A nanobody against a YozE SAM-like domain

Our starting design is a nanobody that lies against a helical face of its target, a YozE SAM-like domain-containing protein from Streptomycetaceae, using framework residues as well as its CDR loops. Every structure and outcome here is a computational prediction, and none comes from an assay.

The target: MDYQQNRTFRAWLVSYAQLHGPLGDLARSVLDDPEWPQGADDLERCRARLVARGADTGALDTLEEAWERYRRGR

The starting nanobody: QVQLVETGGGSVQAGDSLTLSCAASERSSNIVLMGWYRQVPGKEREPVAALLVDGDPPNYADSVEGRFTISRDNAKNTMYLRMSSLKPEDTAVYYCAALGQFGGGITLNYWGQGTQVTVSS

This is the structural model for those sequences.
């Protein structure tokens, strides 16, 4: 299996679902959201999804920080 | 409910391989995510490898990519982490973990007690 094919932002993010803290909270909410953006990595679509769900500023800040971690390497 | 027990840790030299095992006490259809995490004293626990039960390929930390492989044997309720080309930087306590999603928005984390891996240069 080519593990590079599962290197999406969602796959990376949900790996934190078992940890405490804001990143873990975000990861768990993503895992529980069947409408979370799949496929090609697109921060703006992810942000739009959180906004559509009524996310507060804290959750949106966490998304930005998660994206930056993801892009730099995990 | 679900209990996880890690085995296979130990002390090895740089370049060696080890395989960790995580035996679950029972199968649960509510488990949606399984994985391996590691912790160096004084640092936060970090993901190493994670597997969504429903079909995505595993996600690996960049630091272990190409060296570590997660797998499952469903008949034995056991998950594995095959670690090759080990480096001193891989020294840590390794934990297996499982996340269950239950009705009513309830999630439960299951963690093993950890197994030490020490890699000497």
């Amino acid at each position: 299996m080519d593990y590079q094919q599962n290197r999406t932002f969602r796959a990376w993010l949900v790996s934190y679902a078992q940890l405490h803290g804001p990143l873990g909270d975000l990861a768990r909410s993503v895992l529980d959201d069947p409408e979370w953006p799949q496929g090609a990595d697109d921060l703006e679509r992810c942000r739009a999804r959180l906004v559509a769900r009524g996310a507060d500023t804290g959750a949106l800040d966490t998304l930005e920080e998660a994206w930056e971690r993801y892009r730099r390497g995990r | 409910q679900v209990q996880l027990v890690e085995t296979g840790g130990g002390s090895v030299q740089a370049g060696d391989s080890l395989t960790l095992s995580c035996a679950a006490s029972e199968r649960s259809s509510n488990i949606v995510l399984m994985g391996w995490y590691r912790q160096v004293p004084g640092k936060e626990r970090e993901p190493v490898a994670a597997l969504l039960v429903d079909g995505d390929p595993p996600n690996y930390a960049d630091s272990v990519e190409g060296r570590f492989t997660i797998s499952r044997d469903n008949a034995k309720n056991t998950m594995y982490l095959r670690m090759s080309s080990l480096k001193p930087e891989d020294t840590a306590v390794y934990y297996c973990a499982a996340l269950g999603q239950f009705g009513g928005g309830i999630t439960l984390n299951y963690w093993g007690q950890g197994t030490q891996v020490t890699v000497s240069s």

Numbering is sequential along each chain, with no antibody scheme. The nanobody's Leu33, Tyr37, Leu99, Asn109 and Trp111 gather around the target's Gln18, with Leu19 close by. CDR2 covers target residues Asn6, Ala11, Trp12, Val14 and Ser15, while the framework's Asp62 and Glu65 form salt bridges with the target's Arg7. Each round mutates the nanobody and compares it with the baseline, our best design so far.

We begin with alanine 97 to threonine and leucine 99 to glutamine, and predicted affinity decreases sharply. Leu99 packs against the target's Gln18, which Ala97 only grazes. The variant has no reliable pose, so we can only infer that extra bulk or polarity is unwelcome here.

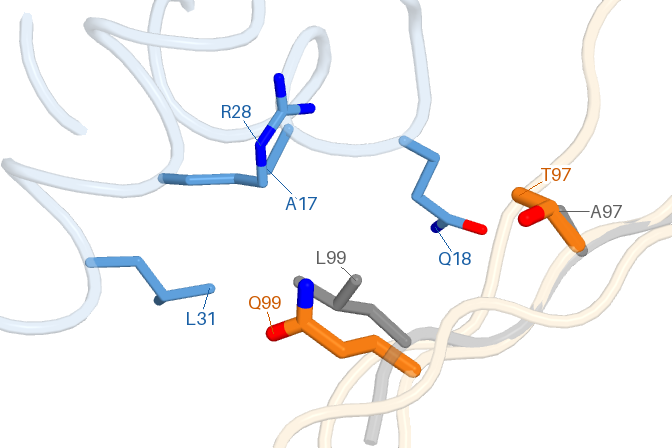
Threonine 97 and glutamine 99 on the earlier pose near target Ala17, Gln18, Arg28 and Leu31, with old side chains gray, new ones orange and the target blue. The close-ups each come from a single predicted structure, whose polar contacts are dashed; some don't hold up in repeat predictions, and the text doesn't count them.

Round two takes leucine 33 to lysine and asparagine 109 to leucine, and ranks far lower. Both original residues touch the target's Gln18, and Asn109 hydrogen bonds to its backbone. A leucine side chain cannot make that bond, and no dependable pose emerges.

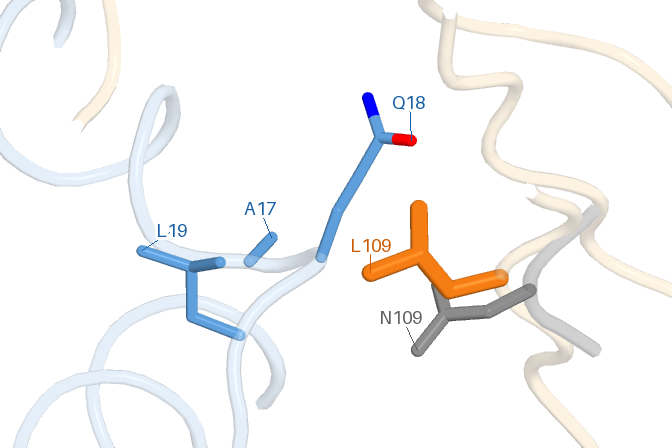
Asparagine 109 to leucine on the earlier pose, with target Ala17, Gln18 and Leu19.

Next come leucine 33 to arginine and asparagine 109 to serine, which are expected to hurt. The nanobody sits differently: Arg33 finds no stable partner, and Ser109 bonds to the target's Asp25 instead of Gln18. New hydrogen bonds need not compensate for an abandoned arrangement.

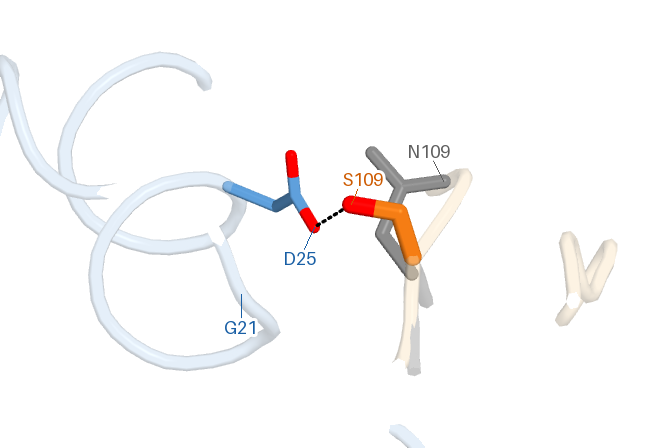
Asparagine 109 to serine, with the old binder laid onto the new pose beside target Gly21 and Asp25.

Leucine 33 to threonine, with tyrosine 110 to glutamate, is predicted to destabilize the complex severely, leaving its pose uncertain. Threonine may be too short to reach the target's Gln18 as leucine does. Tyr110 scarcely meets the target, so contacts say little about its share.

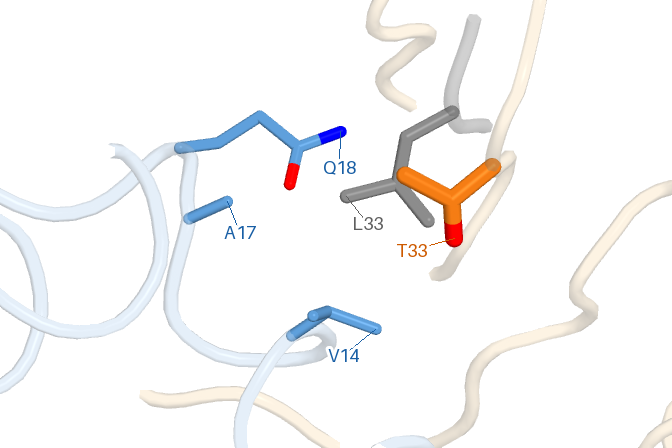
Leucine 33 to threonine near target Val14, Ala17 and Gln18.

Now leucine 33 to phenylalanine and alanine 97 to tyrosine: predicted affinity decreases steeply. Both put rings beside the target's Gln18, where smaller side chains sit in the baseline. Crowding is plausible, though there is no trustworthy pose to check.

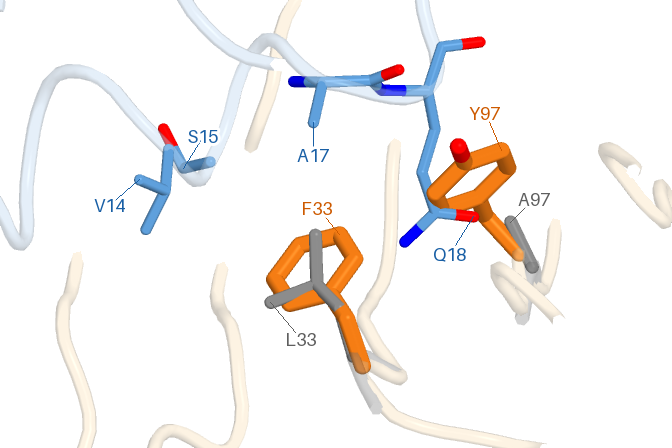
Phenylalanine 33 and tyrosine 97 on the earlier pose, with target Val14, Ser15, Ala17 and Gln18.

In round six, leucine 52 to glutamate and proline 58 to threonine are predicted to improve binding. Glu52 keeps leucine's contact with the target's Val14, reaches Leu31 and forms a salt bridge with Arg10. Where Pro58 only brushes the target's N-terminal loop, Thr58 packs against Tyr3 and makes a backbone hydrogen bond with Asn6. Replacing proline frees a backbone NH, which may favor this pairing. The nanobody's Leu51, Tyr60 and Ile70 also engage Tyr3, though some Gln18 contacts fade. We cannot divide the credit, and both mutations enter the baseline.

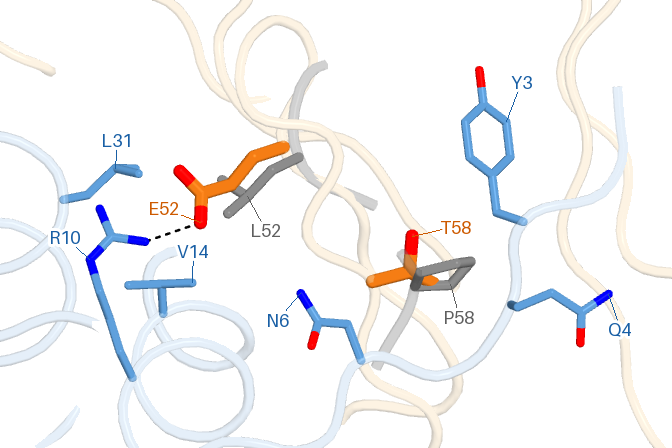
Leucine 52 to glutamate and proline 58 to threonine, with target Tyr3, Asn6, Arg10, Val14 and Leu31.

From there, glutamate 52 to tyrosine and proline 57 to valine rank much lower. Tyr52 lies against the target's Ala11 and Val14, and Val57 settles against Asn6. But the Arg10 salt bridge is gone, as is the hold of the nanobody's Ile70 on Tyr3, and the added packing appears a poor exchange.

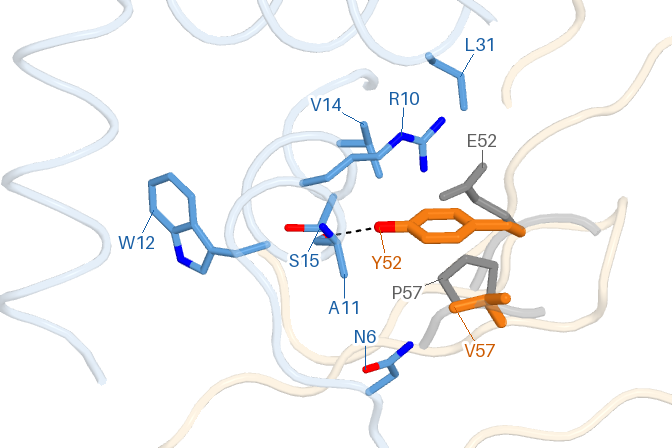
Glutamate 52 to tyrosine and proline 57 to valine, with target Asn6, Arg10, Ala11 and Val14.

Pairing leucine 33 to glycine with glutamate 52 to tyrosine is expected to hurt badly. No pose is convincing. We again give up the charge facing the target's Arg10, and also strip away a side chain that lightly borders Val14, Ala17, Gln18 and Leu31.

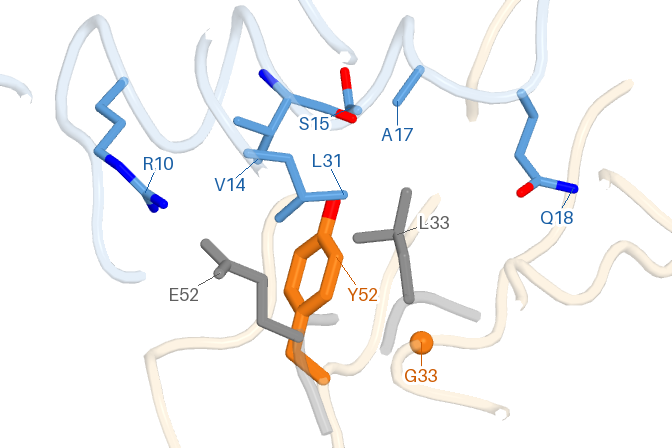
Glycine 33 and tyrosine 52 on the earlier pose, with target Arg10, Val14, Gln18 and Leu31.

Glutamate 52 to phenylalanine and asparagine 109 to aspartate are predicted to impair binding greatly, and the placement becomes unclear. Phenylalanine cannot form a salt bridge with the target's Arg10. Aspartate keeps asparagine's shape but lacks its amide donor, which may be what the Gln18 backbone needs.

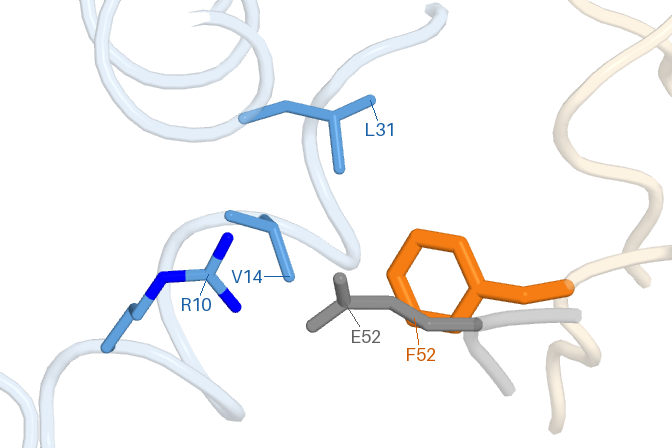
Glutamate 52 to phenylalanine near target Arg10, Val14 and Leu31.

With leucine 99 to tyrosine and asparagine 109 to proline, predicted affinity decreases markedly. Tyr99 trades the target's Ala17 for Arg28 and Leu31 while keeping Gln18. Pro109 loses the hydrogen bond to Gln18, however, and the nanobody's Ile106 leaves Leu31 and Asp32. The ring may be displacing a useful neighbor.

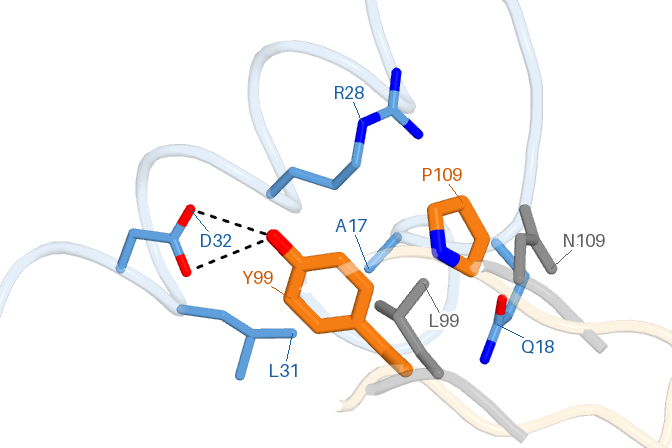
Leucine 99 to tyrosine and asparagine 109 to proline, with target Ala17, Gln18, Arg28, Leu31 and Asp32.

Round eleven, alanine 98 to glycine and tyrosine 110 to glycine, ranks lower. Neither original residue does more than skim the target's Gln18. Yet the nanobody's Asn109 loses its bond there and Arg45 lets go of Leu19, even as Leu108 gains contacts. Perhaps the glycines loosen the base of CDR3.

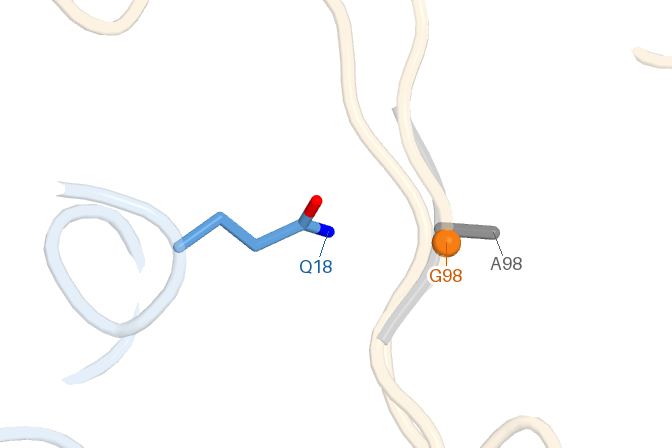
Alanine 98 to glycine beside target Gln18.

Then we have leucine 51 to alanine and asparagine 109 to threonine, predicted to destabilize the complex. Ala51 still meets the target's Tyr3, and Thr109 touches Gln18 without bonding to its backbone. The nanobody's Leu33 and Tyr37 regain contacts with Gln18, but Gln101 and Ile106 both leave the target's Asp32, suggesting a shift in CDR3.

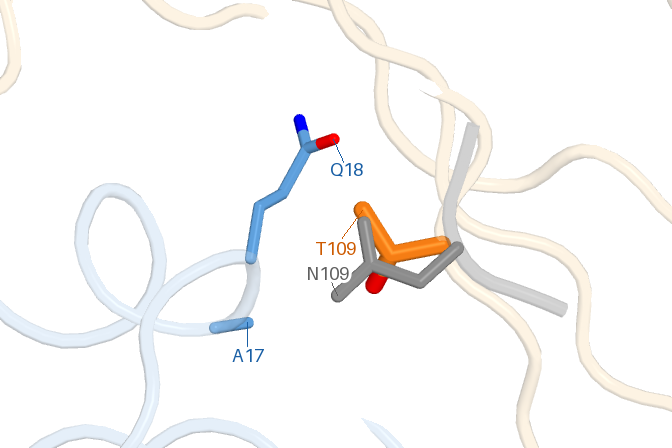
Asparagine 109 to threonine, with target Ala17 and Gln18.

Glycine 55 to arginine and glutamine 101 to arginine come next, and predicted affinity increases. At 101, a hydrogen bond to the target's Asp32 becomes a salt bridge, a natural match of charges. Arg55 packs against the target's Arg10, where glycine had no partner, although it brings like charges together. The salt bridge is the easier explanation, but neither mutation is tested alone. We carry both forward.

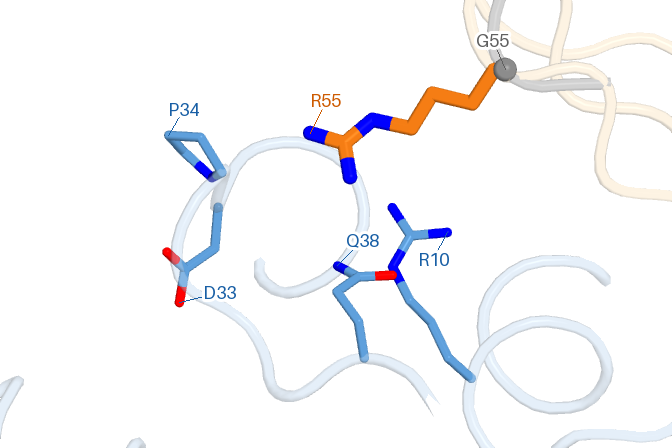
Glycine 55 to arginine, with target Arg10, Asp33, Pro34 and Gln38.

Against this baseline, alanine 50 to leucine and glutamate 52 to lysine are expected to hurt considerably, and no firm pose is found. Lysine reverses the charge facing the target's Arg10, while leucine may overfill the space where Ala50 meets Ser15.

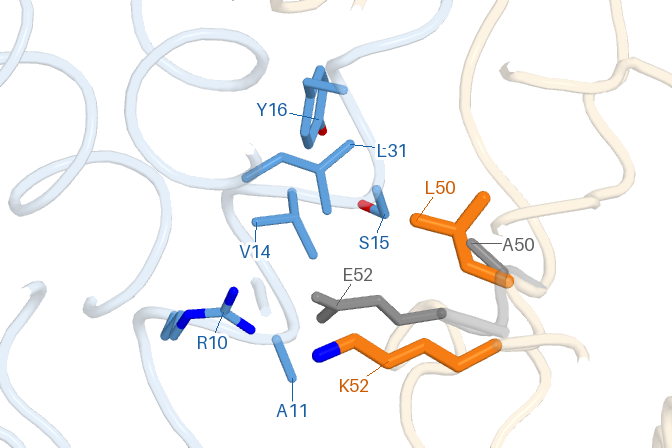
Leucine 50 and lysine 52 on the earlier pose, with target Arg10, Val14 and Ser15.

Isoleucine 31 to leucine and aspartate 54 to proline leave predicted affinity about the same. Neither position has a lasting target contact, before or after. The nanobody's Asp56 gains the target's Tyr3 while Arg55 slips off Arg10, and we keep the baseline.

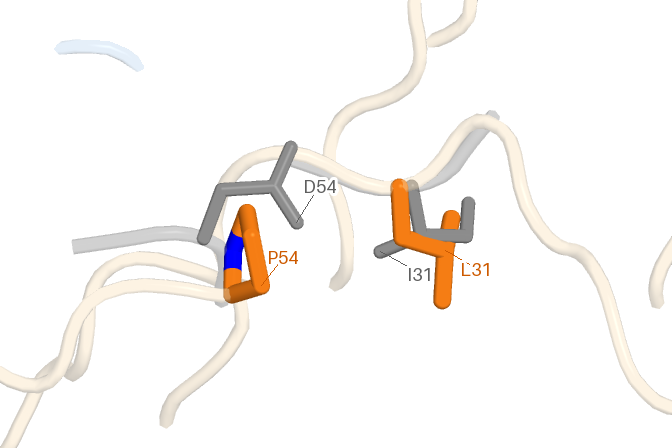
Isoleucine 31 to leucine and aspartate 54 to proline, with no target residue close enough to draw.

Round sixteen takes glutamate 52 to tryptophan and arginine 55 to leucine, and ranks far lower. Trp52 rests on the target's Val14 and Ser15 instead of Arg10 and Leu31, and Leu55 makes no consistent contact. The nanobody's Asp56 picks up a salt bridge with Arg10, so simply having an acid there seems insufficient.

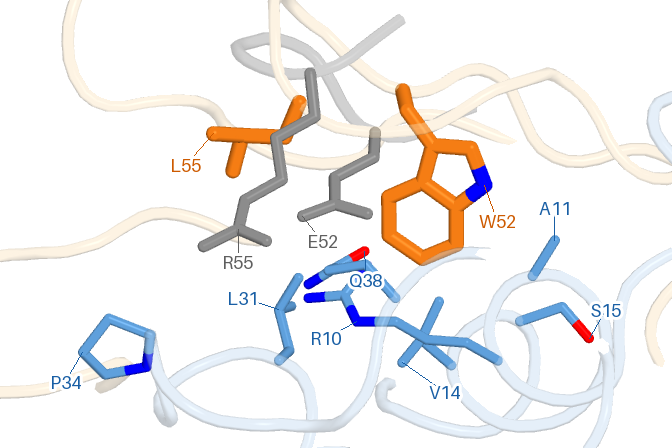
Glutamate 52 to tryptophan and arginine 55 to leucine, with target Arg10, Val14, Ser15 and Leu31.

Leucine 33 to glutamate with leucine 99 to glutamate is predicted to impair binding severely. Leu99 packs against the target's Ala17, and Leu33 borders the same largely nonpolar patch. Burying charges there is probably costly, though the variant gives no credible pose to inspect.

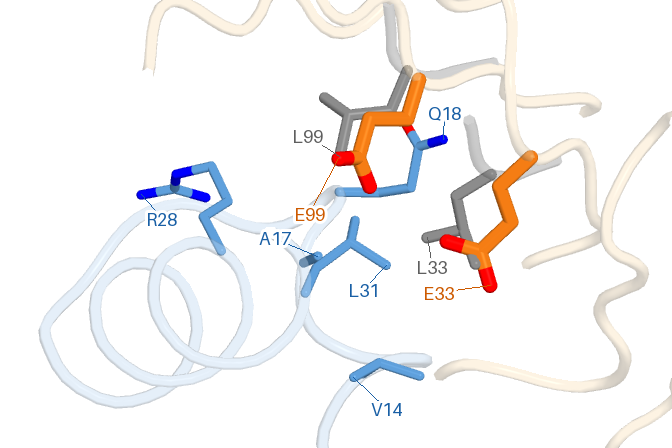
Glutamates 33 and 99 on the earlier pose, with target Val14, Ala17, Gln18, Arg28 and Leu31.

Proline 57 to threonine and glycine 105 to serine are expected to help. Thr57 touches the target's Asn6 just as proline does, and position 105 stays clear of the target, so direct contacts do not explain the gain. Nearby, the nanobody's Asp56 packs against the target's Tyr3 and pairs backbones with Gln4, and Leu33 returns to Gln18, while Tyr60 loses its bonds to Tyr3 and Gln5. CDR2 may be settling differently along the target's N-terminal loop. Both mutations stay.

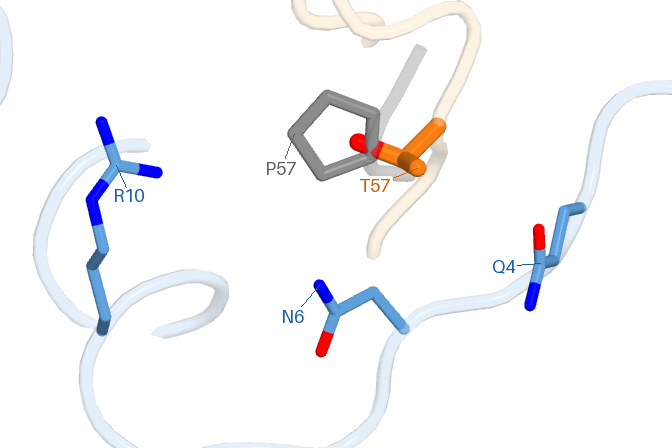
Proline 57 to threonine, with target Gln4, Asn6 and Arg10.

That gives us our best design, carrying Glu52, Arg55, Thr57, Thr58, Arg101 and Ser105. It ranks far higher than the start, and its interface is predicted with confidence.

The final nanobody: QVQLVETGGGSVQAGDSLTLSCAASERSSNIVLMGWYRQVPGKEREPVAALEVDRDTTNYADSVEGRFTISRDNAKNTMYLRMSSLKPEDTAVYYCAALGRFGGSITLNYWGQGTQVTVSS

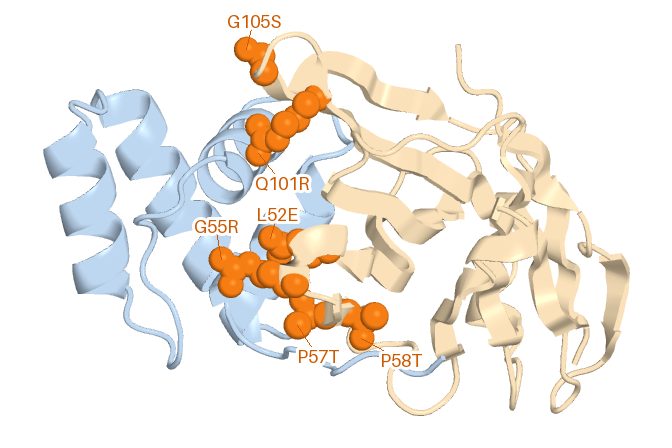
The final complex, with the target pale blue, the nanobody pale orange and side chains that differ from the start as orange spheres.

So what does this target want? Remembering that every mutation came with a partner, the predictions favor preserving the cradle around the target's Ala17, Gln18 and Leu19: medium-sized nonpolar leucines at nanobody positions 33 and 99, a small residue at 97, an asparagine at 109 to bond with the backbone, and the framework's Tyr37, Arg45 and Trp111.

Around that core, they favor matched charges: the nanobody's Glu52 against the target's Arg10, Arg101 against Asp32, and Glu65 against Arg7. They also favor threonines at 57 and 58, in a stretch of CDR2 that pairs with the backbone of the target's Gln4 and Asn6 and packs against Tyr3. The predictions argue against rings or a positive charge at nanobody position 52, bulk at 50 or 97, glycines at both 98 and 110, and replacing Leu33, Leu99 or Asn109 with any of the residues tried here.